Mutating a minibinder against thiopurine S-methyltransferase

The target is thiopurine S-methyltransferase from Pseudomonadota.

Target sequence: MDHAFWMERWKLGQIGFHRSDVNGMLLRHHAVLGAASRVLVPLCGKSLDLDWLAAQGHEVVGIELSRLAADAFFAEHRLHPAVEVLPAATRLKAGRIEILCGDFFAIGAQDLGRVDAWYDRAALIALPAAMRGAYVDHLAKLLAPGARGLLVTLDYTPATAQGPPFAVDEAEVRARHARDFTVASLERNDVLGQEPRFQERGITAMHEQAYALRRRPSGGEATG

Starting binder sequence: MSDKEIAEEQIEVLKEKIKEYGPNKEAEKFLKEMEELLKEGKYDEFFDYYPPSTLYYYLYLLR

In silico complex, binder last:
Amino acid sequence: MDHAFWMERWKLGQIGFHRSDVNGMLLRHHAVLGAASRVLVPLCGKSLDLDWLAAQGHEVVGIELSRLAADAFFAEHRLHPAVEVLPAATRLKAGRIEILCGDFFAIGAQDLGRVDAWYDRAALIALPAAMRGAYVDHLAKLLAPGARGLLVTLDYTPATAQGPPFAVDEAEVRARHARDFTVASLERNDVLGQEPRFQERGITAMHEQAYALRRRPSGGEATG
Amino acid sequence: MSDKEIAEEQIEVLKEKIKEYGPNKEAEKFLKEMEELLKEGKYDEFFDYYPPSTLYYYLYLLR
Repeated sequence: MDHAFWMERWKLGQIGFHRSDVNGMLLRHHAVLGAASRVLVPLCGKSLDLDWLAAQGHEVVGIELSRLAADAFFAEHRLHPAVEVLPAATRLKAGRIEILCGDFFAIGAQDLGRVDAWYDRAALIALPAAMRGAYVDHLAKLLAPGARGLLVTLDYTPATAQGPPFAVDEAEVRARHARDFTVASLERNDVLGQEPRFQERGITAMHEQAYALRRRPSGGEATG
Repeated sequence: MSDKEIAEEQIEVLKEKIKEYGPNKEAEKFLKEMEELLKEGKYDEFFDYYPPSTLYYYLYLLR
């Protein structure tokens, strides 16, 4: 039911629940995450990506601050999670999907466990520039050496006209990830025509870009 | 847990942080835009621009 339910809604193109965030870059590039990995999804909200990744055979662990968003995810997928209180989060778990409900920056490797991969969409670009360094540093601490990442960002012109989500161009992605990760660009698509609110605010060019990232071996401190 | 309830939670947290840490032009801009989208019932746009993760922004930047 759950898999058929999502495929049906996806095929129908239902707005709001199946917005393009989950389809293009994840669909085309999910293989970079490996097969049957334990995949971290930071700042996950109630993202359809969690269920989609689980349907591909992954173990999925989201981190989300909002308990209402986490509860909504499970309710919308007709899942009844087990609830466990941890030192820095409340864990909600059903089948292959768990959400650690708590502050991303307070959750450590002890509560998270070992993760082999991560999928960063709508996390890095949700944060203002002042926070992005600390975010990437904390992420590196949470990930196993050699972990495989798929990062999806937005880049738009003029970069200062809108946010969140913020423009994070390729130069910034590379600069912020240089210490702890390798970075390879996968695909860049023009998405301006799909974003009327950005157009209304004077954005004249807008691209979505996907990157394959790899956690460097020297950062093994995050492998708790 | 409707989209409206989740959006209202995010707005409430942002209001609390603005009150706690004092005025911040960026945070007040976000609040105004979030409230406008909520008033118009545009929850898809709300969560596209202000996903629940934006609360981390408020916890760290307003301090």

All complexes here are computer models, and the binding outcomes drawn from them are predicted rather than measured.

Trial 1 makes E36L and S53D in the starting binder, which serves as the template. E36 in helix 2 has no steady partner, while S53 in helix 4 rests against target L43. Predicted binding is much weaker, and no reliable pose emerges. Burying a carboxylate beside a leucine may be costly, though the mutations are not tested separately.

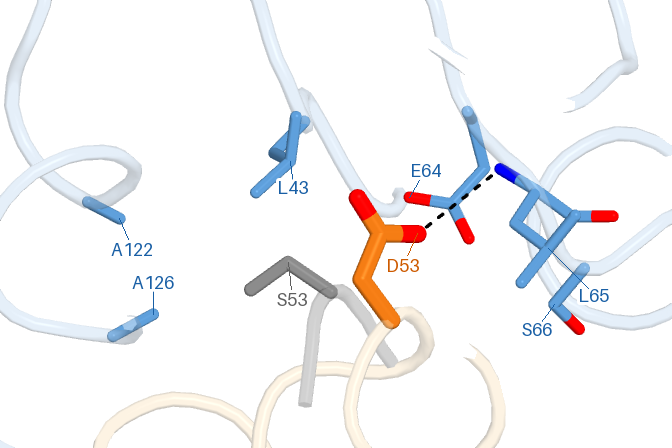
S53D near target L43, E64 and L65, with the old side chain gray, the new one orange and target residues blue. Only one of the repeated predictions is pictured each time, with dashes for its possible hydrogen bonds; the discussion ignores those that don't recur across predictions.

Trial 2 combines D44N and Y60L. D44 in helix 3 grazes target R19, and Y60 in helix 4 hydrogen-bonds to target D103 while lying against F105 and M131. The pair is expected to reduce affinity. The binder's placement is uncertain, but leucine cannot supply tyrosine's hydrogen bond, which may matter.

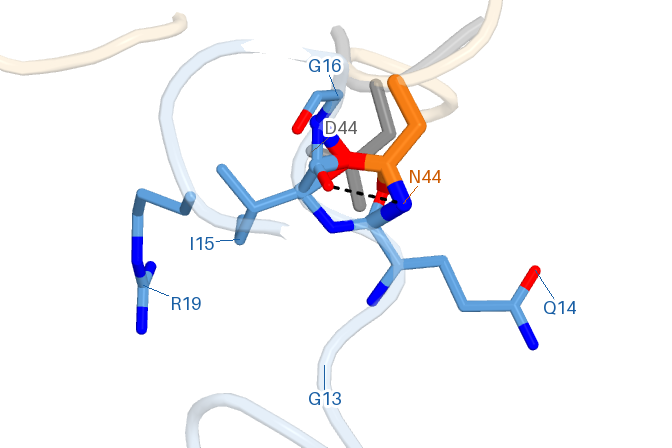
D44N with target Q14, I15 and R19.

Trial 3 pairs Y60L with M1Y, at a terminal residue that touches target L68, D71 and A72. This is computed to be unfavorable, again without a dependable pose. Two losses sharing Y60L cast suspicion on it, although neither isolates it.

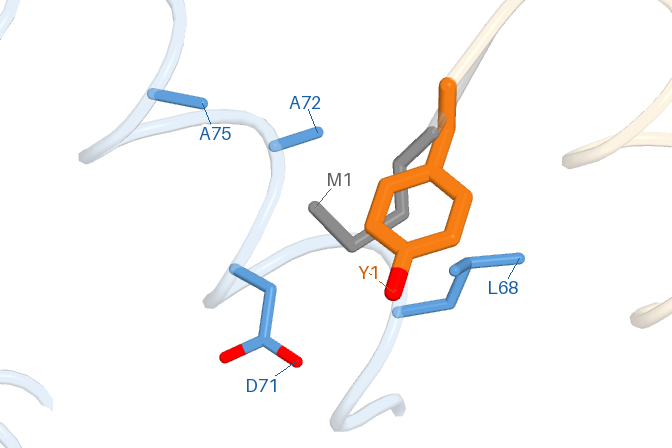
M1Y with target L68, D71 and A72.

Trial 4 introduces E33Y and Y56F. E33 in helix 2 forms a salt bridge with target R201. Y56 in helix 4 sits among target L43, L65, D103, F104 and F105, and hydrogen-bonds to the backbone of G102 and F104. Predicted binding is far weaker, with the complex poorly defined. Phenylalanine keeps the ring but lacks the hydroxyl, so the lost hydrogen bonds, the lost salt bridge or both could be responsible.

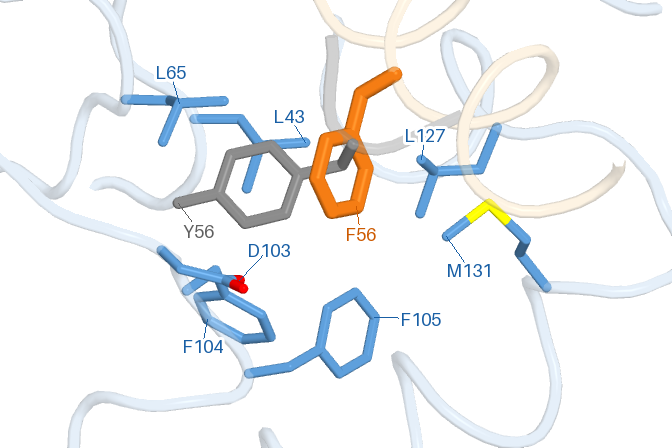
Y56F overlaid on the template's pose, among target L43, L65, D103 and F104.

Trial 5 makes F30A, D48L, Y56M and Y60N. Along with the two tyrosines near target D103, it replaces F30 in helix 2, which covers target G163 and P164, and D48 in helix 3, which pairs with target R19. The set is computed to be strongly unfavorable and yields no trustworthy pose. Removing three rings and a charge probably strips away too much of the binding surface.

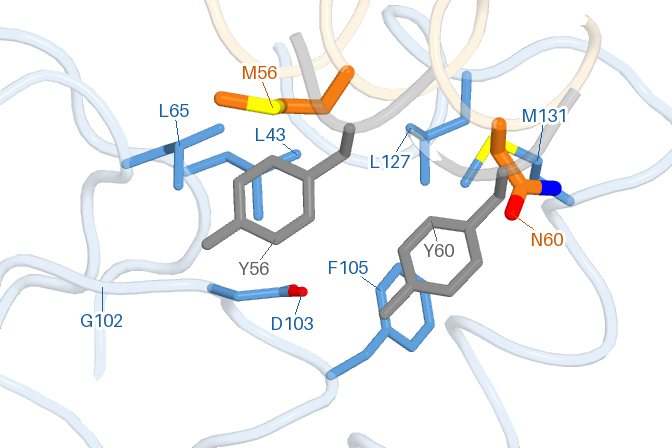
Y56M and Y60N overlaid on the template's pose, near target L65, D103, F105 and M131.

Trial 6 changes neighbors in helix 3 with D48K and Y49F. D48 has its salt bridge to target R19, and Y49 leans on target R197 and F198. The mutations are expected to enhance affinity, and both enter the template. K48 now pairs with target E195, and F49 reaches target P165 and R201 as well as R197 and F198. Binder E45 gains a salt bridge to target R197, while Y56 loses touch with target F105. The new charge pairs and the wider packing of a less polar ring may both help.

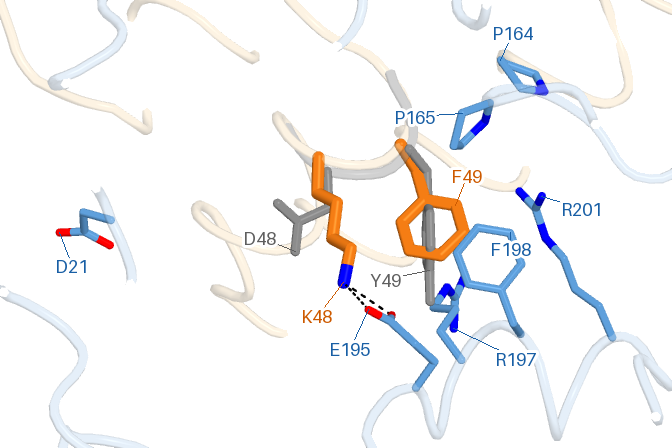
Y49F and D48K with target P165, E195, R197, F198 and R201.

Trial 7 tests F30I and L62F. F30 lies against target P164, whereas L62 in helix 4 has no regular target contact. Predicted binding is much stronger, and both are carried forward. I30 only brushes target P164, and F62 finds no steady partner. Binder Y56 gains a hydrogen bond to target D103 and packing with F105 and L127, while binder Y57 leaves target M131. Helix 4 may be seated better, but the mutated residues' own contacts do not explain the gain.

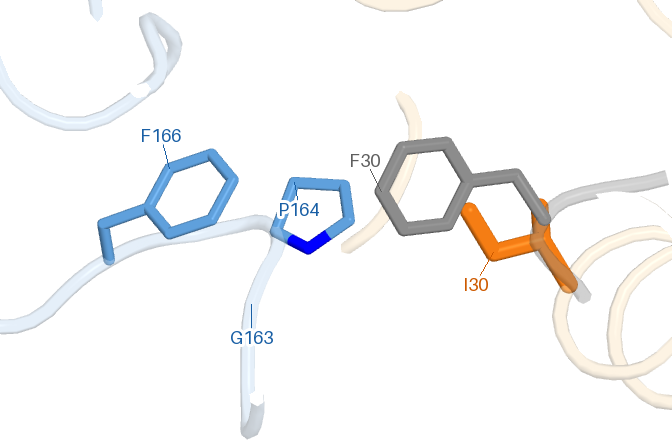
F30I with target G163, P164 and F166.

Trial 8 replaces two glutamates through E9R and E33H. E9 in helix 1 hydrogen-bonds to target S66 and touches L68, and E33 now bridges target R197 and R201. A large drop in affinity is predicted, with no well-defined pose. Arginine cannot accept a hydrogen bond as glutamate does, and histidine offers the target arginines no negative charge, so either could contribute.

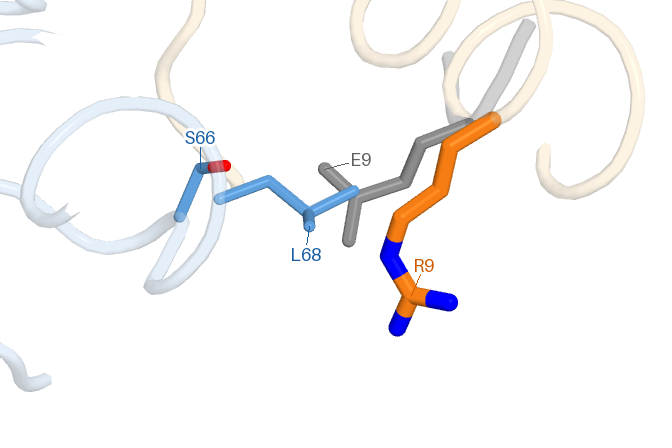
E9R overlaid on the template's pose, beside target S66 and L68.

Trial 9 makes E9Y, at the partner of target S66, and E26M, at a helix 2 residue that skims target G163. The result is computed to be unfavorable. Y9 keeps contact with target L68 but loses the hydrogen bond, M26 meets target Q162, and binder I6 loses target A69. The added packing apparently does not repay these losses.

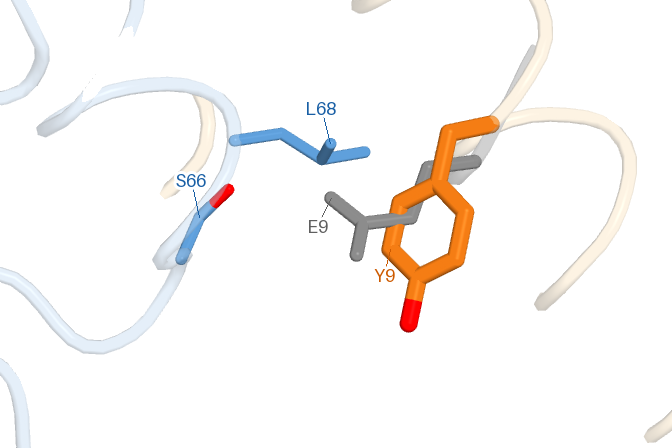
E9Y with target S66 and L68.

Trial 10 applies F49W and Y50D. F49 contacts target P165, R197, F198 and R201, and Y50, in the following loop, rests on target P164 and hydrogen-bonds to R201. The pair is expected to reduce affinity sharply, and the binder cannot be placed reliably. Tryptophan may be too bulky here, and aspartate gives up a ring well suited to lying against proline.

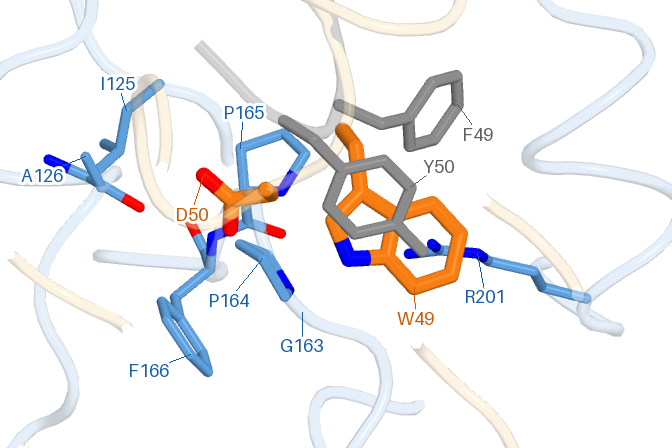
F49W and Y50D overlaid on the template's pose, near target P164, P165 and R201.

Trial 11 alters helix 1 with I6V and E9K. I6 touches target K46, L68 and A69, next to the bond between E9 and target S66. Predicted binding is far weaker. The shorter V6 no longer reaches target K46, and K9 retains only target L68, although binder M1 picks up target D71. Every E9 replacement tried accompanies a loss, which suggests that its hydrogen bond matters, but none is made alone.

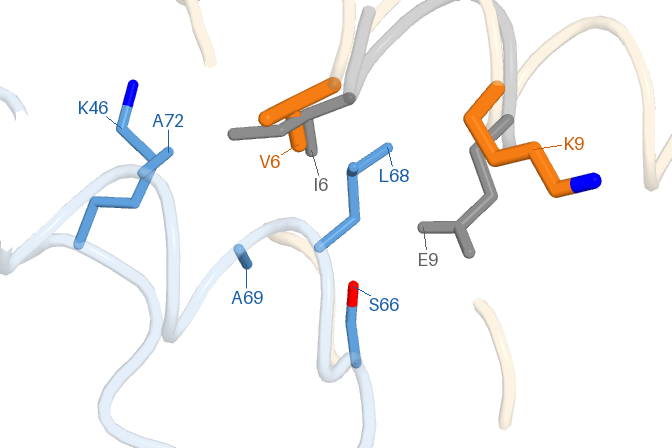
I6V and E9K with target K46, S66, L68 and A69.

Trial 12 brings in D3Q and Y56V. D3 in helix 1 pairs with target K46 and lies near the like-charged E76. Y56 fills the pocket of target L43, L65, F105, L127 and M131, bonding to D103 and the F104 backbone. The change is computed to be highly unfavorable. Q3 makes no lasting contact, and V56 touches only target L65. The pose shifts, with binder L55 leaving target L65, Y60 leaving target P128 and A130, and Y57 gaining target M131. Valine is probably too small to anchor this pocket, and the lost salt bridge may add to the cost.

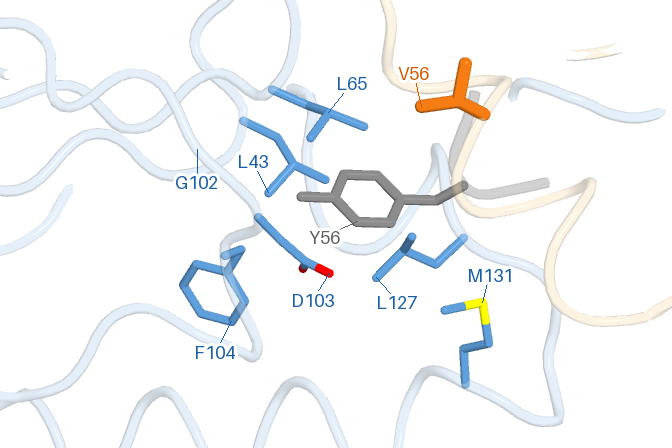
Y56V among target L43, L65, D103, F104 and L127.

Trial 13 makes M1D, I6L, L55R and R63K. The terminal M1 and R63 have no steady partners in this template, I6 touches target K46, L68 and A69, and L55 in helix 4 meets target L65. Predicted binding is stronger, so all four join the template. L6 and R55 keep the same partners, and the termini stay free. Elsewhere, binder D3 and D44 gain salt bridges to target R19, and binder F47 settles against it. This may explain the gain, but no single mutation can be credited.

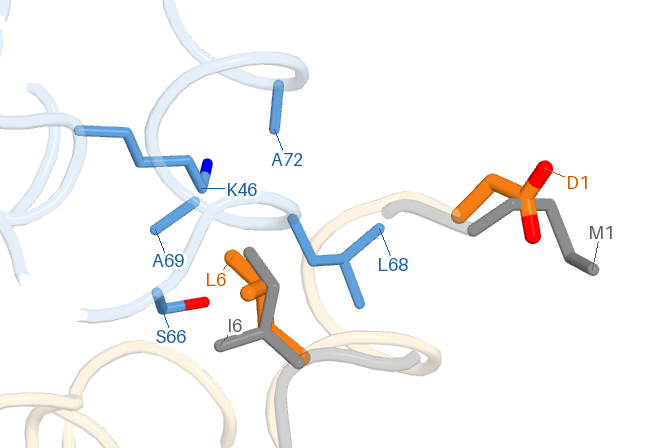
I6L and M1D with target K46, L68, A69 and A72.

Trial 14 tests S2M and K42E. S2 in helix 1 hydrogen-bonds to target E76, and the loop residue K42 sits near the like-charged target R197. Predicted affinity is essentially unchanged, and the template stays as it is. M2 contacts target A72, while E42 hardly reaches target R197, which gains a salt bridge from binder E40. Relief of repulsion may be offset by lost contacts, including the S2 hydrogen bond and that between Y56 and target D103.

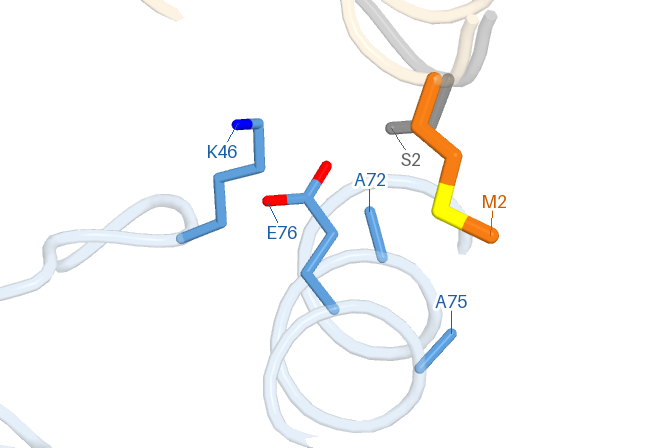
S2M with target A72, A75 and E76.

Trial 15 combines L6I, K48D, F49Y and R55M. L6 contacts target K46, L68 and A69, K48 pairs with target E195, F49 lies between target P165 and the R197 helix, and R55 touches target L65. The set is expected to reduce affinity. I6 and M55 keep their partners, D48 trades target E195 for H18, R19 and R197, and Y49 loses target P165. Binder Y50 also loses its hydrogen bond to target R201. The result agrees with trial 6 in favoring K48 with F49, though other positions change too.

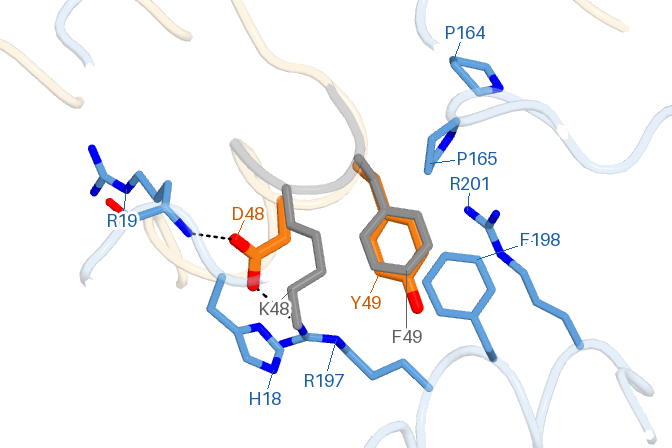
F49Y and K48D with target H18, R19, P165, R197 and R201.

The best design overall comes from trial 13, and its predicted binding is much stronger than that of the start. It carries M1D, I6L, F30I, D48K, Y49F, L55R, L62F and R63K.

Final sequence: DSDKELAEEQIEVLKEKIKEYGPNKEAEKILKEMEELLKEGKYDEFFKFYPPSTRYYYLYLFK

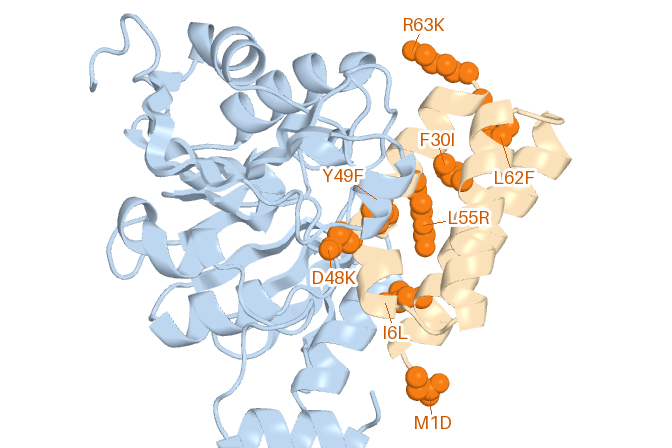
The final complex, with the target pale blue, the binder pale orange and side chains that differ from the start as orange spheres.

The predictions favor an aromatic center with polar anchors around it, although each preference is inferred from mutations made in groups. Binder position 56 suits tyrosine, which both fills the pocket lined by target L43, L65 and F105 and hydrogen-bonds to D103 and F104. Phenylalanine at 49 and tyrosines at 50, 57 and 60 cover the surface around target P128, P164 and P165. In helix 1, the favored residues are leucine or isoleucine at 6, against target K46, L68 and A69, and glutamate at 9 for target S66.

At the rim, the models favor acids at binder positions 3 and 44 for target R19, with D3 also serving target K46, acids at 33 and 45 for the target helix bearing R197 and R201, and lysine at 48 for target E195. Isoleucine at 30 with phenylalanine at 62 is also favored, despite little direct contact. The predictions argue against shrinking the interface tyrosines or removing their hydroxyls, replacing the glutamates at 9 and 33, and placing an acid at 53 beside target L43.